# Mutating a nanobody against the phosphocarrier protein HPr

The target was the phosphocarrier protein HPr from Bacillota.

Target sequence: MVSQKVRVKNPSGLHLRPAGVLCSTALQFKCRVRFTFREATVNAKSVLSVLGACVKEGDEITFECEGEDEDQALATMVKAVEEGLGEEQKN

Starting nanobody, numbered sequentially along the chain: QLQLVESGGGLVQAGGSMRLSCAASGFTILGYAGWHRQAPGKQRELVAKILFSSTTYDDSVKGRFTISRDNTKNTVYLQMNSLKVEDTAVYYCAAHGLVGYTLRPYWGQGTQVTVSS

This is the structural model for those sequences.
């Protein structure tokens, strides 16, 4: 299992669109992709689970990837969040 | 109603160019989109995929094919240059689409690309 913390910069947090992009990204990998936030573990492959976590702008989440492609999955998930999950990035 | 529609396929001479288009109807393409192909007697294989600003290509098409997307038109493209006879296949569009709160994979019906020598 590998993990890394990343800060969400999306102005409205992980609302429907960025939650969907996050989930679509996670579904590209065979491994288990989850993140922890406020002691909850969230399935990153479920849009409803990601929305239910109520992650807001500036919140930090910790990705956890476990399986065959865990290293590539972690790097990709962190990069996707850092790039804004399909939304305009702030400087 | 909920579908991906490919267009732009056909017959082209080796060395030529062709652009495939894939438009989603009834859902918004979100995150993953890609092109796959299936040649006669072979299994379907990934040709190109796009995820945000990241693109990935099969080694056999690198430098010749370019995947892109236009989110305002809900459309994914595959620009194919320097076509070879071995590129002959049915090309399928695939994408993740969000309908309400449900994210699902979708596939097009395919478009034939035939490259003649």
């Amino acid at each position: 299992m590998v993990s890394q913390k990343v800060r969400v910069k999306n102005p409205s947090g992980l609302h429907l669109r960025p939650a969907g992009v996050l989930c679509s990204t996670a579904l590209q990998f065979k491994c288990r992709v989850r993140f922890t936030f406020r002691e909850a573990t969230v399935n990153a492959k479920s849009v409803l689970s990601v929305l239910g976590a109520c992650v807001k702008e500036g919140d930090e989440i910790t990705f956890e990837c476990e399986g065959e492609d865990e290293d590539q999955a972690l790097a990709t998930m962190v990069k996707a969040v850092e790039e804004g999950l399909g939304e305009e990035q702030k400087n | 109603q909920l579908q991906l529609v490919e267009s732009g396929g056909g017959l082209v001479q080796a060395g030529g160019s062709m652009r495939l288009s894939c438009a989603a109807s009834g859902f918004t393409i979100l995150g993953y989109a890609g092109w796959h192909r299936q040649a006669p007697g072979k299994q379907r294989e990934l040709v190109a995929k796009i995820l945000f600003s990241s693109t990935t290509y099969d080694d056999s098409v690198k430098g010749r094919f370019t995947i892109s997307r236009d989110n305002t038109k809900n459309t994914v493209y595959l620009q194919m240059n320097s076509l070879k006879v071995e590129d002959t296949a049915v090309y399928y569009c695939a994408a993740h689409g969000l309908v309400g709160y449900t994210l699902r994979p979708y596939w097009g019906q395919g478009t034939q690309v035939t490259v003649s020598s």

All structures and binding effects here were model predictions, and experiments might show something different.

## Design 1: H96P

Predicted affinity following H96P, in the binder's CDR3, turned out lower than that of the starting parent. H96 had hydrogen-bonded to target S24 and rested against S24 and L27, whereas the variant could not be placed reliably. Proline has no side-chain hydrogen-bonding group and restricts the backbone, and either property could have contributed.

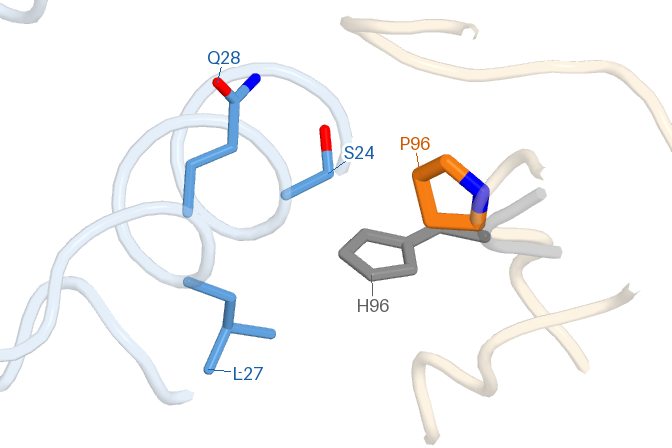
H96P beside target S24, L27 and Q28, with the old side chain in gray, the new one in orange and target residues in blue. Each close-up shows one of several predicted models, with close polar atoms joined by dashes; a bond that most other predictions lack is treated as absent in the text.

## Design 2: L30T

For the L30T variant, in CDR1, binding was expected to be far weaker than the parent's. L30 had covered target G20 and V21 while its backbone hydrogen-bonded to S24. With threonine, the binding geometry became uncertain. The shorter, more polar side chain probably made a poor cover for this nonpolar stretch of helix.

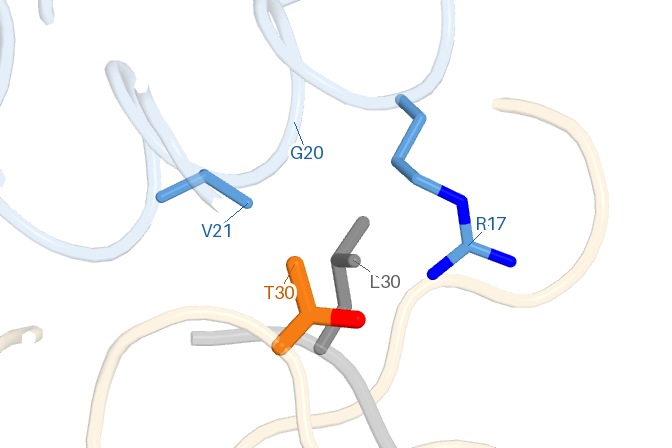
L30T with target R17, G20 and V21.

## Design 3: K49F

Modelled binding by the K49F variant, in CDR2, trailed that of the parent. K49 had only grazed target Q28, yet the variant had no dependable placement. So marginal a contact did not explain the loss.

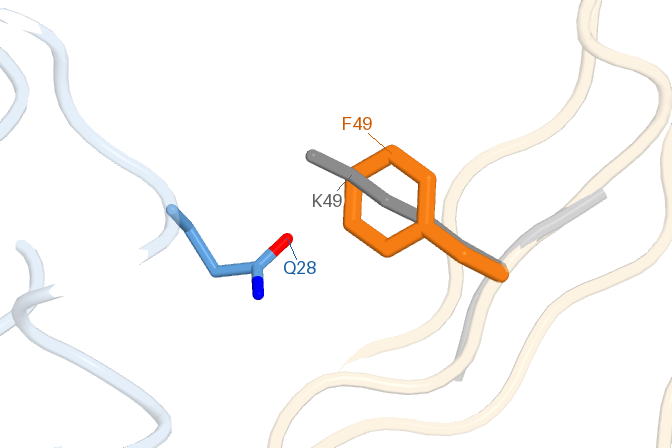
K49F near target Q28, with the variant overlaid on the parent's pose.

## Design 4: L98F

L98F, in CDR3, was expected to weaken the complex greatly. Binder L98 had made a hydrophobic contact with target L16, and no clear arrangement emerged for the variant. Phenylalanine is also hydrophobic, so the likely difficulty was the size and shape of its rigid ring.

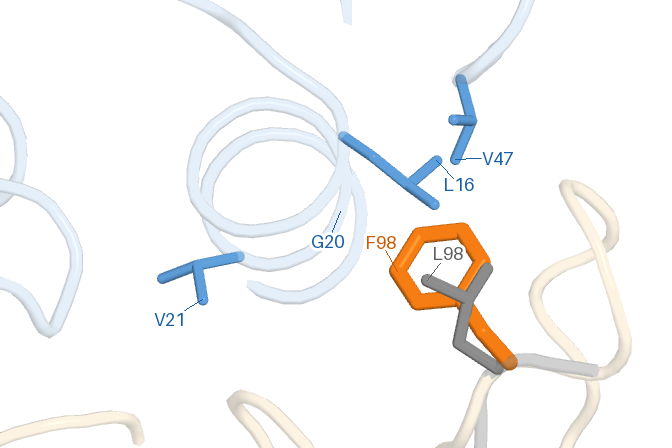
L98F overlaid on the parent's pose, with target L16, G20, V21 and V47.

## Design 5: Y101Q

Computed affinity following Y101Q, in CDR3, turned out much lower. Y101 had lain against target L16, L48 and L51, but the variant's position on HPr was unresolved. Glutamine may have covered these leucines poorly, although the cause remained open without a reliable structure.

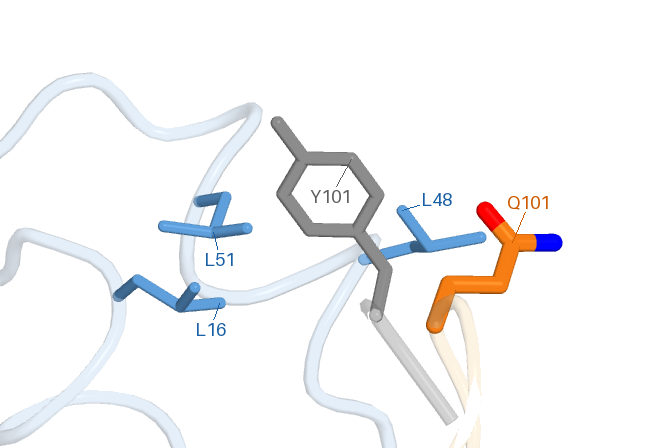
Y101Q superimposed on the parent's pose, with target L16, L48 and L51.

## Design 6: L103W

For the L103W variant, in CDR3, predicted binding was far weaker than the parent's. L103 had nestled against target C23, S24 and V47. The variant found no convincing fit, which suggested that tryptophan's fused rings needed more room than this site offered.

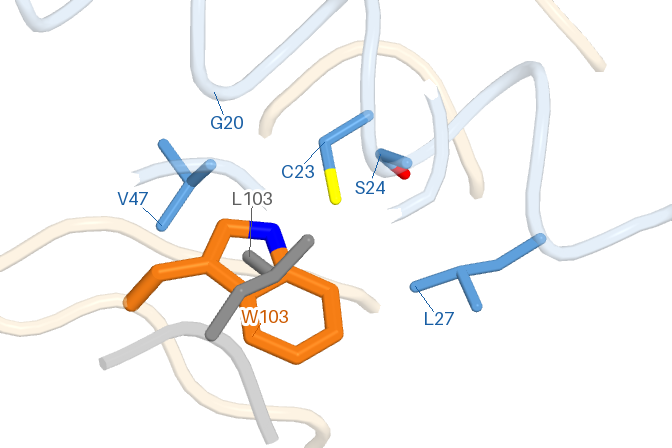
L103W among target G20, C23, S24, L27 and V47.

## Design 7: H96R

Predicted binding by the H96R variant fell far behind that of the parent. No trustworthy arrangement replaced the histidine's hydrogen bond to target S24 and its contact with L27. Arginine can donate hydrogen bonds, but it is long, flexible and charged. Together with H96P, this pointed to a preference for histidine's compact polar ring.

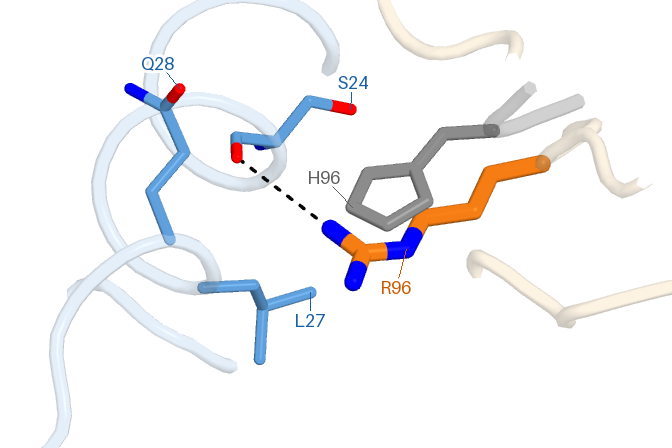
H96R with target S24, L27 and Q28.

## Design 8: G31I

G31I, in CDR1, was expected to destabilize the complex severely. G31 had made only light contact with target V21 and S24, and the variant could not be positioned with confidence. A light contact need not mean spare room: glycine may have let the loop approach the helix precisely because it lacks a side chain.

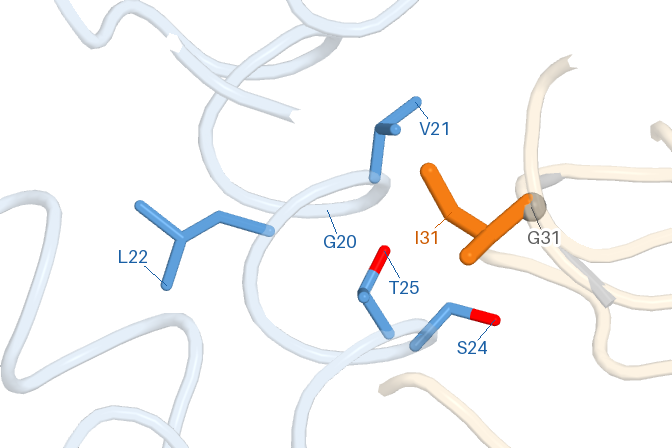
G31I laid over the parent's pose, with target G20, V21, L22, S24 and T25.

## Design 9: F52V

Predicted affinity following F52V, in CDR2, turned out higher, and this variant became the parent. F52 had pressed against target V21, A80 and L85, whereas V52 only brushed V21, E83 and G86. Reduced contact did not itself explain the gain. One possibility was that the ring had crowded the interface, and the smaller valine let the binder settle more comfortably.

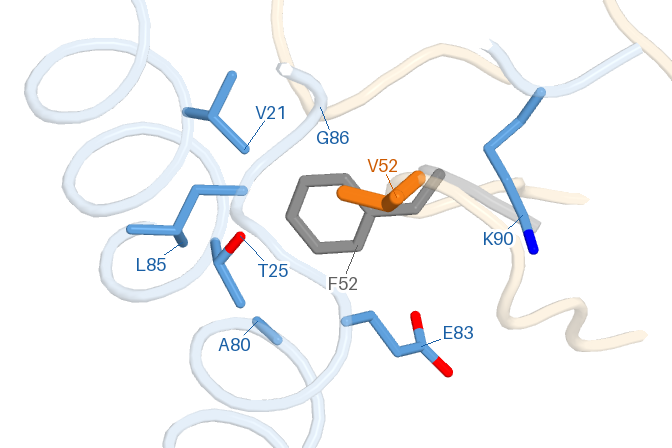
F52V with surrounding target residues, including V21, A80, E83, L85 and G86.

## Design 10: S54T

For the S54T variant, in CDR2, binding was expected to be on par with the parent's. S54 had skimmed target K79, and T54 lay just as loosely against K79 and E83. Threonine keeps the hydroxyl and adds a methyl group, which apparently found little to engage here. The parent kept its serine.

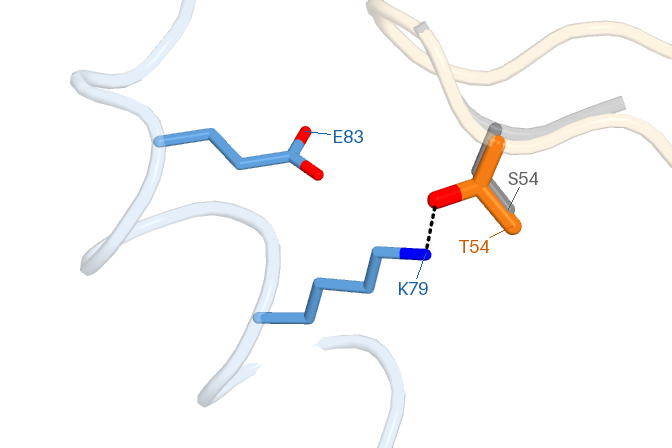
S54T near target K79 and E83.

## Design 11: Y101R

Modelled binding by the Y101R variant surpassed that of the parent, and the mutation was carried forward with F52V. R101 met the same target leucines as tyrosine had, L16, L48 and L51. Arginine can lay its methylene groups along such a surface while leaving its charged tip in water.

Contacts also shifted elsewhere. Binder L30 traded its backbone hydrogen bond to target S24 for a packing contact, binder G31 gained a backbone hydrogen bond to that serine, and binder L51 reached target F29. The benefit may therefore have come partly from a wider adjustment of the interface.

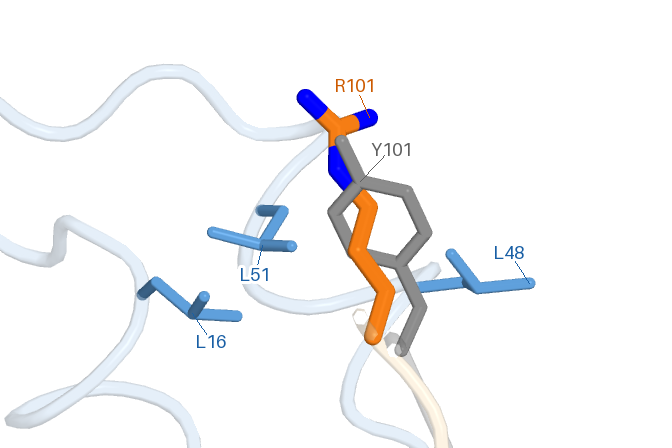
Y101R with target L16, L48 and L51.

## Design 12: Y32N

Y32N, in CDR1, was predicted to weaken the complex sharply. Y32 had leaned on target Q28 and hydrogen-bonded through its backbone to S24, while the variant had no well-defined binding mode. Asparagine has the same backbone groups, so the missing ring probably mattered, either for covering Q28 or for holding the loop in place.

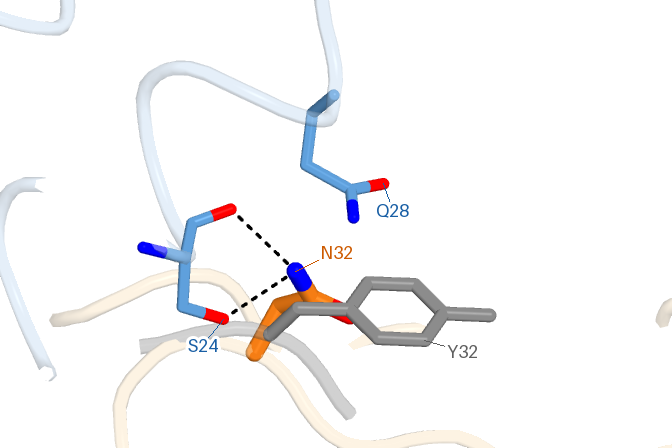
Y32N with target S24 and Q28.

## Design 13: G100Q

Computed affinity following G100Q, in CDR3, turned out lower. G100 had been in faint contact with target L16, and Q100 found no lasting partner. Packing was also lost between binder L30 and target S24, binder L51 and target T76, and binder R101 and target L48. Replacing the flexible glycine may have reshaped CDR3 and shifted the whole binder.

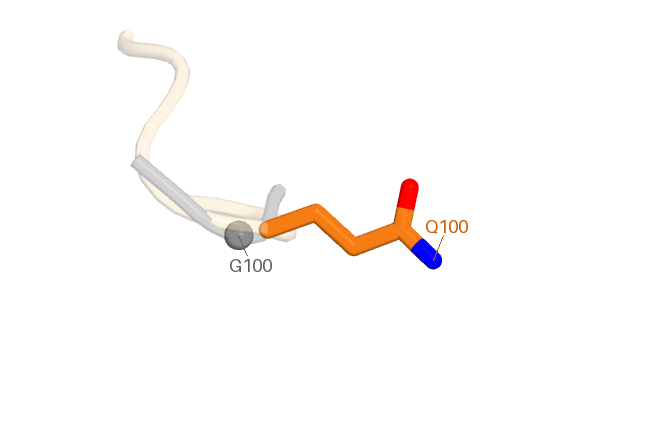
G100Q, with no target residue near enough to be drawn.

## Design 14: L103I

For the L103I variant, binding was expected to be stronger than the parent's, and the mutation was kept. Both side chains sat against target C23, S24, L27 and V47, so a change of partners could not account for the gain. Isoleucine matches leucine in size but branches closer to the backbone, a shape that presumably suited this patch better.

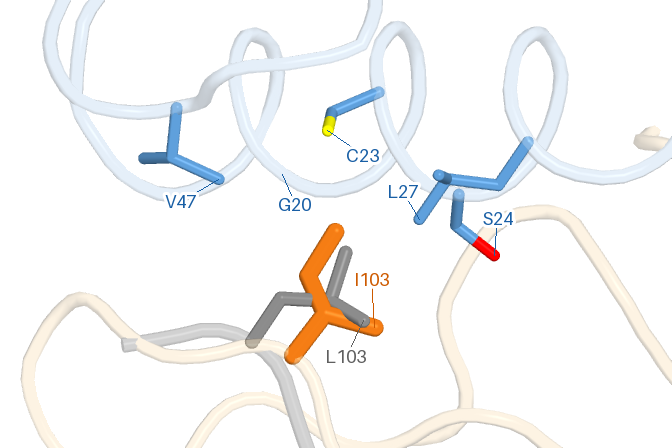
L103I among target G20, C23, S24, L27 and V47.

## Design 15: S54T

Predicted binding by the S54T variant, now made on a parent containing R101 and I103, exceeded that of the parent. S54 had only skirted target T76 and K79, whereas T54 settled against T76, although binder T28 lost its contact with target R17. The mutation was carried forward. Its neutral result in design 10 suggested that the intervening mutations had brought CDR2 to where the extra methyl group could be useful.

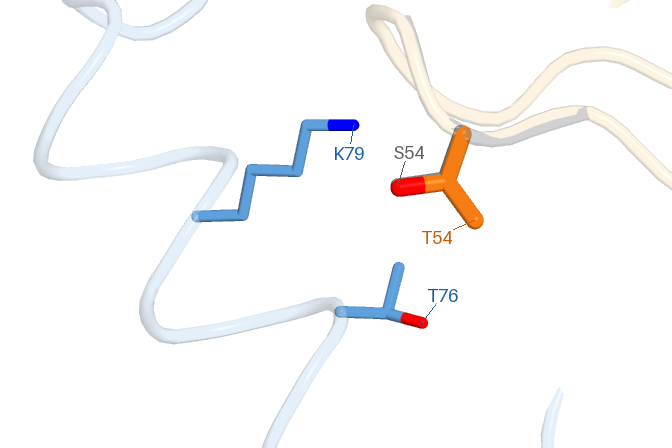
S54T near target T76 and K79.

## Design 16: G31A

G31A was expected to weaken the complex greatly. A31 retained the backbone hydrogen bond to target S24 and added packing against V21, S24 and T25, while binder I103 reached target G20. However, binder Y32 lost its backbone hydrogen bond to S24, and binder T54 came away from target T76. Even a methyl group seemed to displace interactions worth more than those it added.

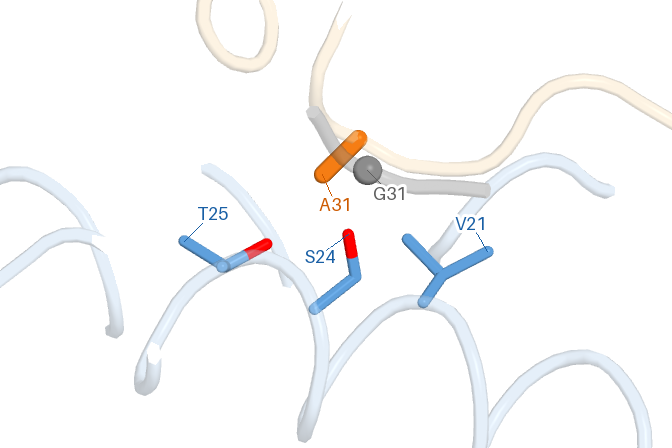
G31A with target V21, S24 and T25.

## Design 17: R101E

Predicted affinity following R101E was essentially unchanged, so the parent kept arginine. R101 had contacted target L48 and L51, while E101 retained only L48. Tolerance of a charge reversal argued that positive charge was not essential here. The contacts did not explain why glutamate was accepted when the similarly shaped glutamine had fared so poorly, though the two were tested on different parents.

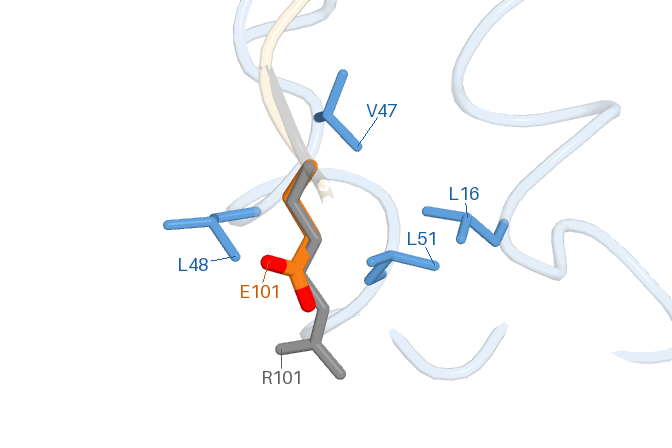
R101E with target L16, V47, L48 and L51.

## Design 18: G31H

For the G31H variant, modelled binding was far weaker than the parent's. G31 had hydrogen-bonded through its backbone to target S24, and the histidine variant gave no reliable complex. As with isoleucine and alanine, the simplest reading was that a side chain obstructed the close approach of CDR1.

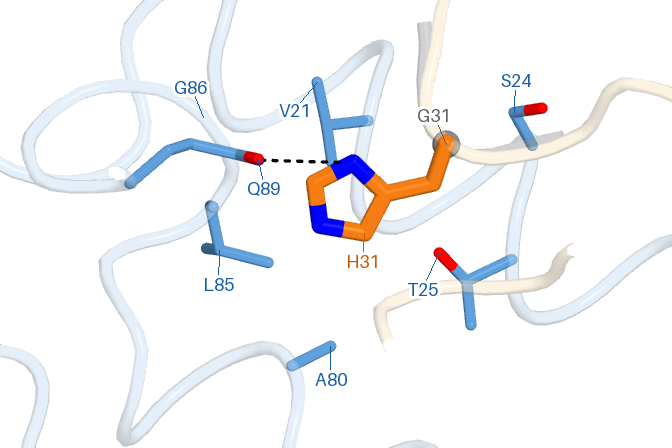
G31H with nearby target residues, including V21, S24, T25, A80 and L85.

## Design 19: T54W

Computed binding by the T54W variant trailed that of the parent by a wide margin. T54 had rested on target T76, and W54 spread across both T76 and K79. The broader contact did not explain the loss, but accommodating so large a ring may have strained the loop or its fit to the helix.

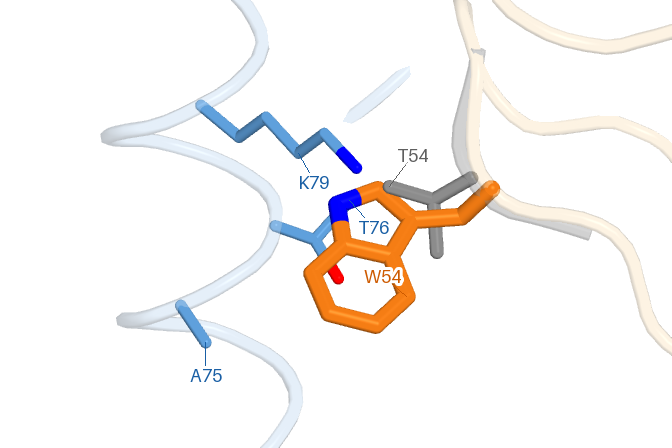
T54W with target A75, T76 and K79.

## The best design: F52V, S54T, Y101R and L103I

Design 15 was the best overall, with predicted binding far stronger than that of the starting nanobody and a confidently modelled interface.

Final sequence: QLQLVESGGGLVQAGGSMRLSCAASGFTILGYAGWHRQAPGKQRELVAKILVSTTTYDDSVKGRFTISRDNTKNTVYLQMNSLKVEDTAVYYCAAHGLVGRTIRPYWGQGTQVTVSS

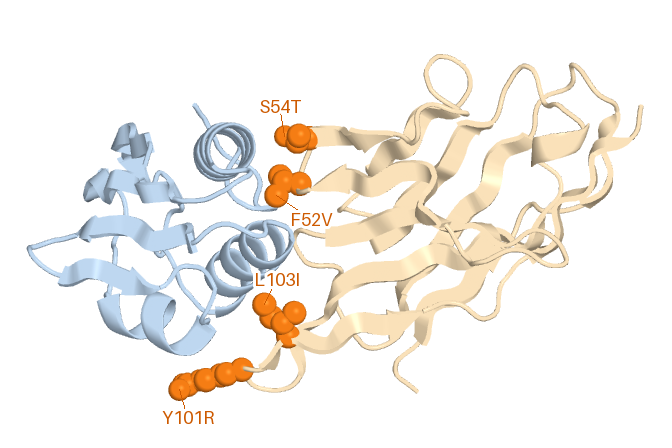
The whole final complex, with the target in pale blue, the binder in pale orange and side chains that differ from the start as orange spheres.

## What the predictions favored against HPr

The interface centered on the helical stretch around target S24. That serine formed hydrogen bonds with binder H96 and with the backbones of binder G31 and Y32. The predictions favored keeping histidine at 96, glycine at 31, tyrosine at 32 against target Q28, and leucine at 30 over target G20 and V21. Every replacement tried at these positions lowered predicted binding.

CDR3 covered a largely hydrophobic surface, where shape appeared to matter. Leucine was favored at binder position 98 against target L16, and isoleucine at 103 against target C23, S24, L27 and V47, with glycine retained at 100. At binder position 101, beside target L48 and L51, arginine outperformed tyrosine, and glutamate did about as well as arginine. Glutamine's poor result prevented any simple rule about length or polarity there.

In CDR2, binder L51 lay against target T25, Q28, F29 and T76, and binder S53 hydrogen-bonded to target E83, although neither binder residue was mutated. Their neighbors did best as small, branched side chains: valine at 52, which ended up against target A80, and threonine at 54 against target T76, the latter helping only on the later parent.

Overall, the predictions favored a close fit over added bulk. They argued against replacing the binder's glycines at 31 and 100, and against placing large aromatic rings at 49, 52, 54, 98 or 103.